# An antibody Fv against a helical face of a UPF0122 protein

A phenylalanine near the target's N terminus sits between the two antibody chains, a hydrophobic ring right beside a cluster of aspartates. The target is the UPF0122 protein M2095_000922 from Erysipelotrichaceae, possibly just one domain of it.

Target sequence: MRKSFDDINTYLDFYEDLLTDKQREIMNEYYREDYSLAEIAENRGISRSAVSDNIKRVTKILEDYEKKLHLLKKFQVRQTLYEKLADEHANIKEIQKKLKESEIENYE

Starting Fv: VH: QVQLQESGPGLVKPSQTLSLTCSFSGFSFLLPFGSDGWIRQPSGKGLEWLAHIRYTGHTYYNPSLKSRLTISKDTSKNQVSLKITSVTAADTAVYFCAHTNVFTGAARYWGQGTLVTVSS VL: DIQMTQSTSSLSASVGDRVTITCRASQSVGDYLNWYQQKPGKAVKLLIYYASNLQSGVPSRFSGSGSGTDYTLTISSLQQEDFATYFCQQVLMPPKTFGQGTKLEIK

Backbone model:
């Protein structure tokens, strides 16, 4: 299943430091610096399909990190609860309880 | 209470730079978790996504307008700004700011909008 | 760019009717599709995210469905406060394009 542009960007926000320098650089060029696949390919002296295959491979690596670590899922759960705190009629005690539970929940 | 409020000049002459500011209230702890963007709506027409800035500071622009747009964020003032250079009558619209969940791209919180008219 | 088409620009219906509003993408958007309600003088309101998830605080009479290129917003029993314009938006990739909108008129 295809991940959105924002999904891959969010994977990079949490996991880019686990990538090799080469892997991080190509992902940042495409997802953060607005380079096209053709521009990346030209700059690196490889085919456009080779760039695309590399990005796809690194995307799978990032997905595997999330499958094991769940940092994005935990962040998403916390973000939902933080948004509920902004509601005028928020039940503060219930939200505090759910925040505590989110730290120990298994997201498998 | 989370609120967003657009501020802009109302009237801008062709070829000038349009500057818009979005001010956030009730929002200081939520700002690091999403992205903030600008959408516009010409009178009687649909919505056009312009730009957003992620909580990391990375910026993204509508390609059709990219050369003329600059989005920036001042977290100390809880403000996000948009500049549009070299405006024409086609830039006349109501301008909205919105705060977006990065996982869904869904804008839960919107400002009321501010009308900008480009006229000689 | 991904184009979003709402083929119906205006719809009339009575209170209590079931209403459907459609949105078609020029290519598959993988359920990265949101629905919004716009009323004059009010902030735009998120109704549905990721094609079918109801946003907190939105009445359960609203639902979203569809996949790939074809998506539908349904209001199961129309209420007077549902007079508004409804937009879909794809968020698979920038530019995060909107449909042209469907204005719902209630008698």
């Amino acid at each position: 299943m295809r991940k959105s542009f924002d999904d891959i960007n969010t994977y990079l926000d949490f996991y880019e430091d686990l990538l090799t320098d080469k892997q991080r650089e190509i992902m940042n060029e495409y997802y953060r610096e607005d380079y096209s696949l053709a521009e990346i390919a030209e700059n690196r002296g490889i085919s456009r399909s080779a760039v695309s295959d590399n990005i796809k491979r690194v995307t799978k690596i990032l997905e595997d990190y999330e499958k094991k670590l769940h940092l994005l899922k935990k962040f998403q759960v916390r973000q939902t609860l933080y948004e509920k705190l902004a509601d005028e009629h928020a039940n503060i005690k219930e939200i505090q309880k759910k925040l505590k539970e989110s730290e120990i929940e298994n997201y498998e | 209470q989370v609120q967003l409020q657009e501020s802009g000049p109302g009237l801008v002459k062709p070829s000038q730079t349009l500057s818009l500011t979005c001010s956030f209230s009730g929002f200081s702890f939520l700002l690091p978790f999403g992205s903030d963007g600008w959408i516009r709506q010409p009178s009687g027409k649909g919505l056009e996504w312009l730009a957003h800035i992620r909580y990391t500071g990375h910026t993204y622009y509508n390609p059709s307008l990219k050369s003329r747009l600059t989005i920036s964020k001042d977290t100390s003032k809880n403000q996000v700004s948009l500049k549009i250079t070299s405006v024409t009558a086609a830039d006349t619209a109501v301008y909205f700011c919105a705060h977006t969940n990065v996982f869904t791209g869904a804008a839960r919180y919107w400002g009321q909008g501010t009308l900008v008219t480009v006229s000689s | 760019d991904i184009q979003m088409t709402q083929s119906t620009s205006s719809l009339s219906a009575s209170v209590g009717d079931r209403v459907t509003i459609t949105c078609r993408a020029s290519q598959s958007v993988g359920d990265y599709l949101n629905w919004y309600q716009q009323k004059p003088g009010k902030a735009v309101k998120l109704l549905i995210y990721y094609a079918s998830n109801l946003q907190s605080g939105v009445p359960s009479r609203f639902s979203g469905s569809g996949s790939g290129t074809d998506y539908t917003l349904t209001i199961s029993s129309l209420q007077q406060e549902d007079f508004a314009t409804y937009f879909c938006q794809q968020v698979l990739m920038p530019p995060k394009t909107f449909g042209q909108g469907t204005k719902l008129e209630i008698k």

Binding has not been measured; every structure and effect described here comes from a structure prediction model. Numbering runs sequentially along each chain rather than following an antibody scheme. Each step mutates the template, the best design so far, and is compared with it.

At the start, heavy-chain Y60 and light-chain P94 both lie against that phenylalanine, target F5. Heavy-chain R54 forms salt bridges with target D6 and D13, light-chain K96 with D6, and heavy-chain K66 with D34. Heavy-chain F103 rests on target L72, F75 and Q76.

## The central loops and the target's N terminus

Step 1 is heavy-chain H58->Y/G105->Q. H58, in CDR-H2, lies against target R32, while G105, in CDR-H3, only grazes target D6. The pair is computed to be favorable and becomes the template. Y58 keeps the R32 contact and Q105 now packs against D6, so extra buried surface is a plausible reason, though either mutation could be responsible.

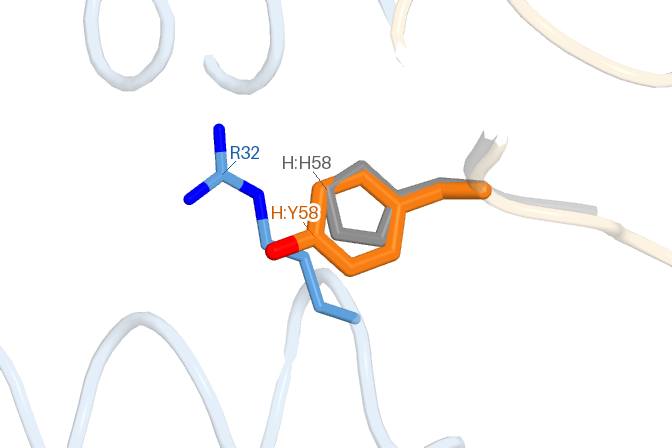
Heavy-chain H58->Y beside target R32, with the old side chain in gray, the new one in orange and the target in blue. These views use one predicted model apiece and draw its polar contacts as dashes; a bond that most other predictions lack is treated as absent in the text.

Step 2 combines heavy-chain T100->Y with light-chain G30->D/L92->F. T100 and G30 have no lasting contacts; L92, in CDR-L3, covers target R2 and S4 and shares a backbone hydrogen bond with F5. The modelled interaction gets stronger, and all three mutations carry forward. D30 lies along target M1 and R2, making a salt bridge to R2 and a hydrogen bond to its backbone. F92 keeps the leucine's contacts, and Y100 stays off the target. Elsewhere, heavy-chain S28 and F29 gain hydrogen bonds to target E83, and F29 meets Y82. The benefit could come from either edge of the site.

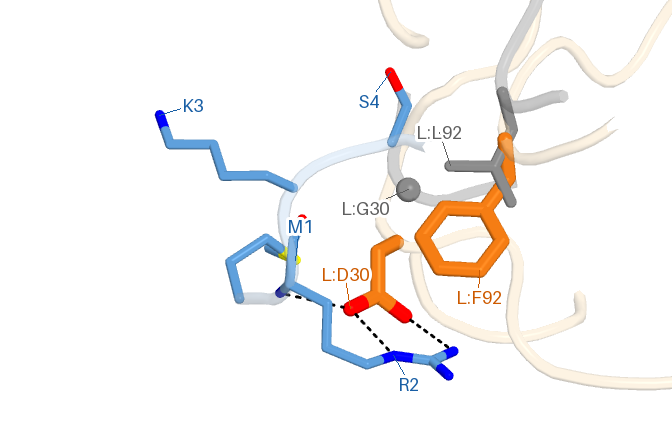
Light-chain G30->D/L92->F with target M1, R2, K3 and S4.

## CDR-H1 and CDR-H2

Step 3 makes heavy-chain F29->Y/R54->D. F29 contacts target Y82 and E83; R54, besides its two salt bridges, touches target N9 and hydrogen-bonds to T10. This variant is predicted to bind far worse and is dropped. The Fv adopts a different pose, with D54 against target T80 and Y29 among target D7, I8, Y11 and E63. I suspect the charge reversal, since the original pose would put a carboxylate between two aspartates.

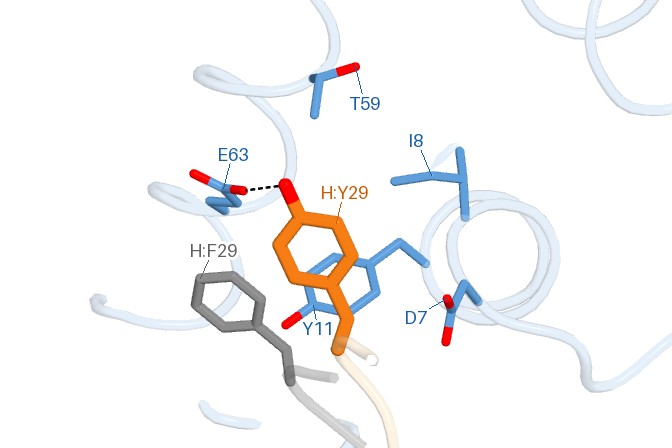
Heavy-chain F29->Y with target D7, I8, Y11, T59 and E63, the template overlaid on the variant's pose.

Step 4 is heavy-chain L30->S/T59->K/Y60->S. In the template, L30 rests on target Q79 and T59 has no regular partner. Y60 covers target F5 and Y31, hydrogen-bonding to N9 and the Y31 backbone. Predicted binding is about the same, so the template stays. S30 makes a backbone hydrogen bond to target E83, while K59 and S60 only brush the target. Heavy-chain R54 loses its D6 salt bridge, but heavy-chain F33 gains packing on Q79 and K66 a bond to the D34 backbone, perhaps balancing the losses.

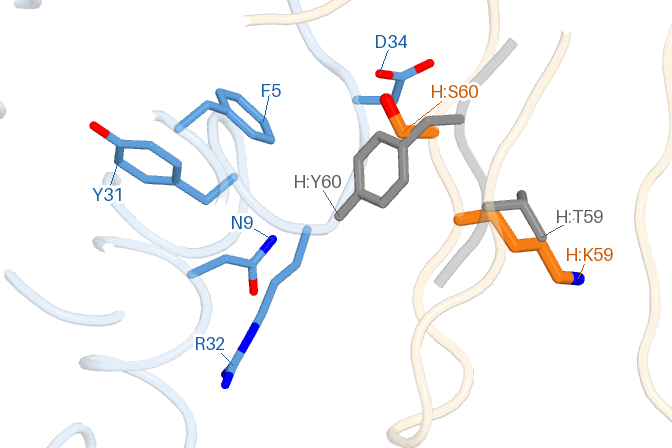
Heavy-chain T59->K/Y60->S with target F5, N9, Y31, R32 and D34.

Step 5, heavy-chain L30->S/T56->N/Y60->S, repeats both serines and alters T56, which just reaches target D13. The set is computed to be neutral and is not kept. N56 hydrogen-bonds to target D13 and S60 to D34, S30 sits free, and heavy-chain R54 again loses its D6 bridge. For all its contacts, the tyrosine at 60 appears replaceable.

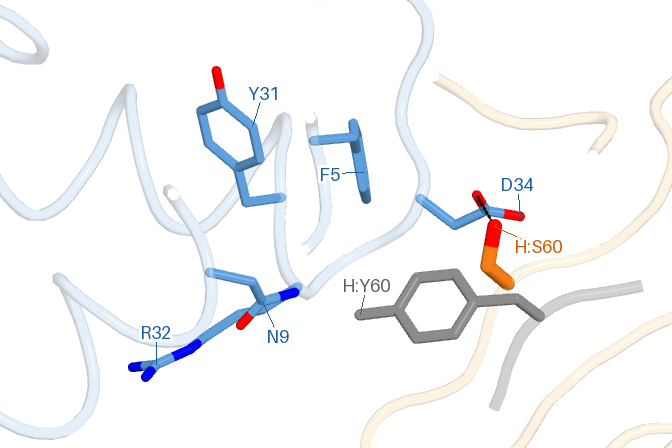
Heavy-chain Y60->S with target F5, N9, Y31, R32 and D34.

Step 6 stays within CDR-H1, with heavy-chain L30->S/P32->T. Of the two old residues, only L30 has a steady partner, target Q79. The modelled interaction is essentially unchanged, and the template stands. S30 skims target E83 and T32 makes no persistent contact, suggesting that neither side chain bears much load.

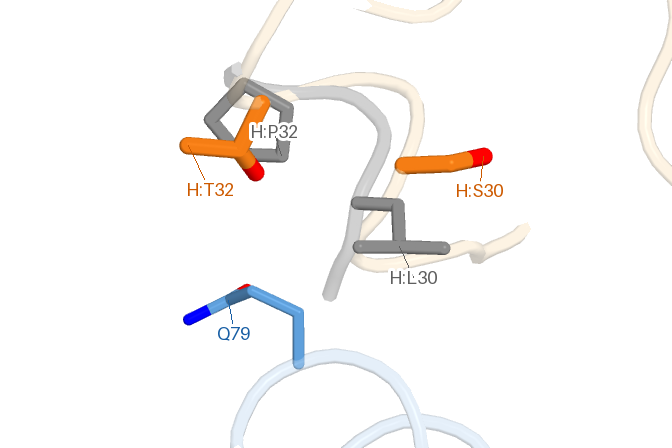
Heavy-chain L30->S/P32->T near target Q79.

## CDR-L1 and the rim of the site

Step 7 joins heavy-chain F27->L/Y58->T to light-chain D30->N. F27 has no stable contact, Y58 lies on target R32, and D30 holds target M1 and R2. The combination is expected to hurt and is discarded. L27 stays off the target, T58 only grazes target N9 and R32, and N30 keeps its bond to the R2 backbone but loses the salt bridge. CDR-H1 also rearranges, giving up its E83 bonds. Lost packing on R32 and lost charge pairing are both candidate causes.

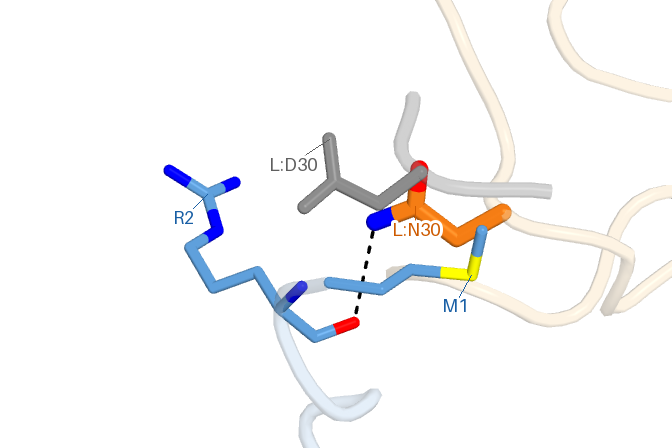
Light-chain D30->N with target M1 and R2.

Step 8 pairs heavy-chain F29->Y, at target Y82 and E83, with light-chain D30->K, at target M1 and R2. The variant is predicted to bind about as well as the template, which remains. Y29 keeps the phenylalanine's contacts, while K30 hardly reaches M1 or R2. The R2 salt bridge therefore looks dispensable, shifting suspicion in step 7 toward Y58->T. Tolerance of Y29 likewise points to R54->D in step 3.

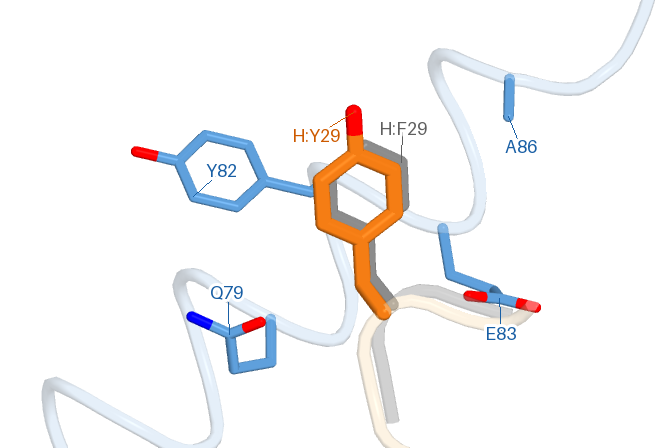
Heavy-chain F29->Y with target Q79, Y82, E83 and A86.

Step 9 makes heavy-chain F33->I and light-chain D31->L. F33 leans on target F75, and D31 brushes target M1. No real change in binding is computed, and neither mutation is retained. I33 contacts F75 and Q79 and L31 settles on M1, but CDR-H1 loses its bonds to target E83, possibly an even trade.

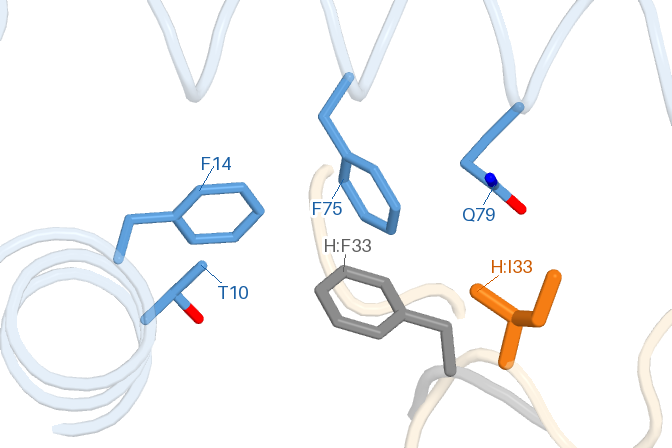
Heavy-chain F33->I with target T10, F14, F75 and Q79.

Step 10 is heavy-chain Y55->T with light-chain S28->W. Y55 touches and hydrogen-bonds to target D13; S28 bonds to target R2 through its own backbone. The pair is expected neither to help nor to hurt, leaving the template in place. W28 keeps the backbone bond, which needs no particular side chain. T55 lets go of D13 and the E83 bonds vanish again, so these contacts seem to matter little.

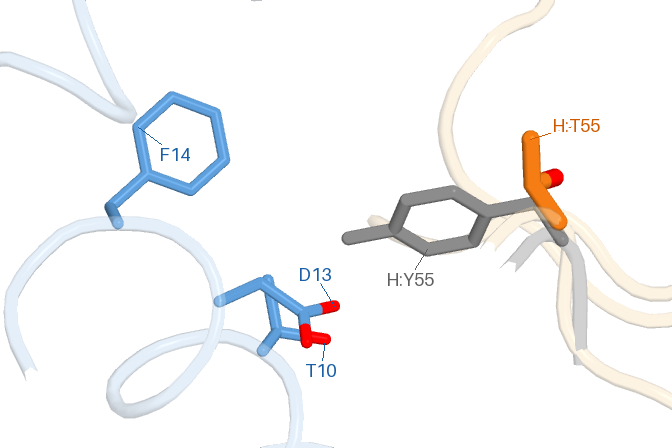
Heavy-chain Y55->T with target T10, D13 and F14.

## Around target F5 and its neighboring aspartates

Step 11 combines heavy-chain Y60->H/V102->L with light-chain L33->V. Y60 contacts target F5, N9 and Y31, V102 sits on target T10, and L33 has no steady target contact. This design is predicted to bind better and becomes the template. H60 keeps F5 and the Y31 backbone bond and now meets target D34, to which heavy-chain Y61 and K66 add hydrogen bonds. L102 remains on T10, and V33 stays off the target. A closer fit around D34 may explain the gain, though no single mutation can be credited.

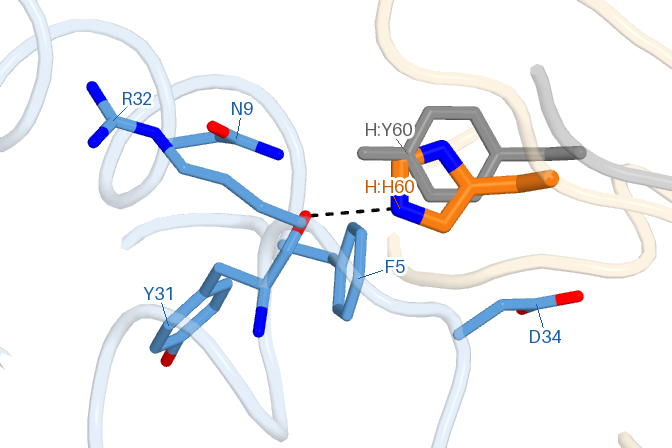
Heavy-chain Y60->H with target F5, N9, Y31, R32 and D34.

Step 12 is heavy-chain H60->R with light-chain Y32->E/F92->T. H60 lies on target F5 and D34, and F92 on target R2 and S4. Y32 spans target K3, S4 and D7, hydrogen-bonding to the latter two. The modelled interaction gets far weaker, and the set is rejected. R60 gains a salt bridge to D34, but E32 brings a negative charge close to D7, T92 retains only its backbone bond to F5, and heavy-chain Q105 loses contacts with S4 and D6. Repulsion and lost aromatic packing probably outweigh the new ion pair.

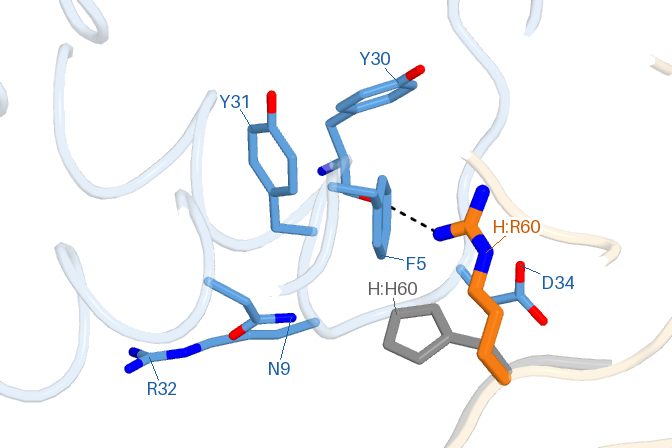
Heavy-chain H60->R with target F5, N9, Y30, Y31, R32 and D34.

Step 13 makes heavy-chain H60->M/Q105->Y and light-chain F92->Q. H60 and F92 begin as just described, while Q105 rests on target D6 and hydrogen-bonds to S4 and D7. The change is computed to be unfavorable and is not carried forward. M60 and Y105 preserve the packing but lose their hydrogen bonds; Q92 keeps its contacts and adds a bond to the S4 backbone. Filling space without the polar contacts may be insufficient at these heavy-chain positions.

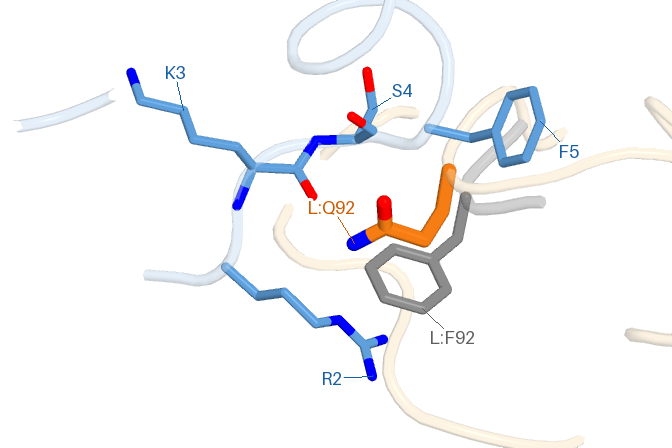
Light-chain F92->Q with target R2, K3, S4 and F5.

Step 14 is heavy-chain Y55->F/Q105->H with light-chain F92->Y. Y55 bonds to target D13, Q105 to target S4 and D7, and F92 covers R2 and S4. The variant is predicted to bind worse, so the template holds. F55 touches D13 without a hydrogen bond, Y92 adds one to R2, and H105 contacts D6 and bonds to D7 but not S4. Since losing Y55 is tolerated in step 10, the glutamine seems the likelier loss, although F92 changes in both steps that replace it.

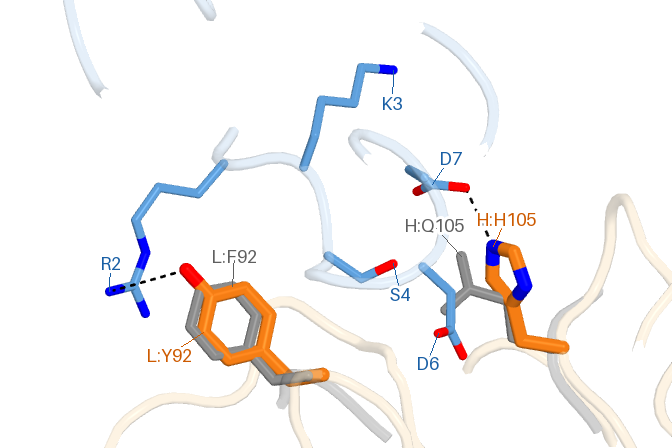
Light-chain F92->Y and heavy-chain Q105->H with target R2, K3, S4, D6 and D7.

Step 15 combines heavy-chain S28->G/Y58->M with light-chain P94->E. S28 hydrogen-bonds to target E83, Y58 lies on target R32, and P94 on target F5. These mutations are expected to hurt greatly and are discarded. M58 still meets R32, but G28 only skims target A86, and CDR-H1 loses contacts with Q79, Y82 and E83. E94 still touches F5, yet its carboxylate sits near both target D6 and D34, the most likely source of the penalty.

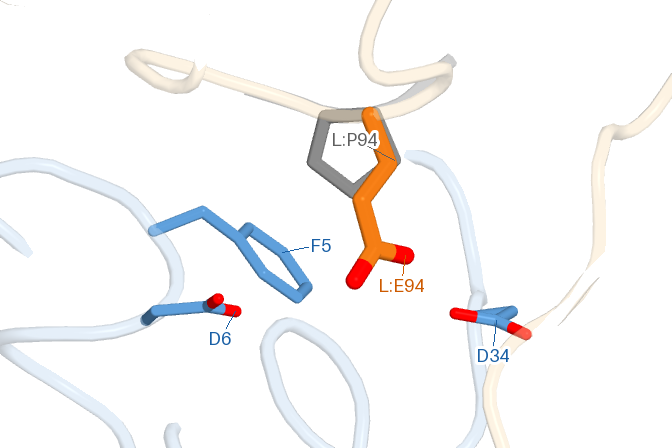
Light-chain P94->E with target F5, D6 and D34.

## The interface as a whole

The best design comes from step 11 and is predicted to bind far better than the starting Fv. It carries heavy-chain H58->Y/Y60->H/T100->Y/V102->L/G105->Q and light-chain G30->D/L33->V/L92->F.

Final Fv: VH: QVQLQESGPGLVKPSQTLSLTCSFSGFSFLLPFGSDGWIRQPSGKGLEWLAHIRYTGYTHYNPSLKSRLTISKDTSKNQVSLKITSVTAADTAVYFCAHYNLFTQAARYWGQGTLVTVSS VL: DIQMTQSTSSLSASVGDRVTITCRASQSVDDYVNWYQQKPGKAVKLLIYYASNLQSGVPSRFSGSGSGTDYTLTISSLQQEDFATYFCQQVFMPPKTFGQGTKLEIK

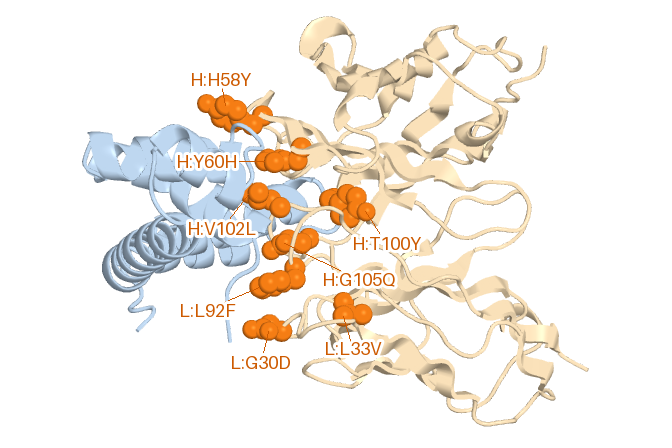
The final complex, with the target in pale blue, the binder in pale orange and side chains that differ from the start as orange spheres.

Because the mutations come in groups, preferences at single positions are inferences. The predictions favor positive or hydrogen-bonding side chains facing the target's aspartates: heavy-chain R54 at D6 and D13, and heavy-chain Q105 and light-chain Y32 at S4 and D7. They also favor uncharged packing on target F5 from light-chain P94 and heavy-chain H60, and aromatic rings at heavy-chain 58 and light-chain 92 against target R32 and R2. Heavy-chain K66 and F103 and light-chain K96 add salt bridges and hydrophobic contact, though no step tests them.

Several CDR-H1 side chains, and light-chain positions 28, 30 and 31, appear permissive. Above all, the predictions argue against acidic side chains near the aspartates: each of the largest computed losses includes one, at heavy-chain 54, light-chain 32 or light-chain 94.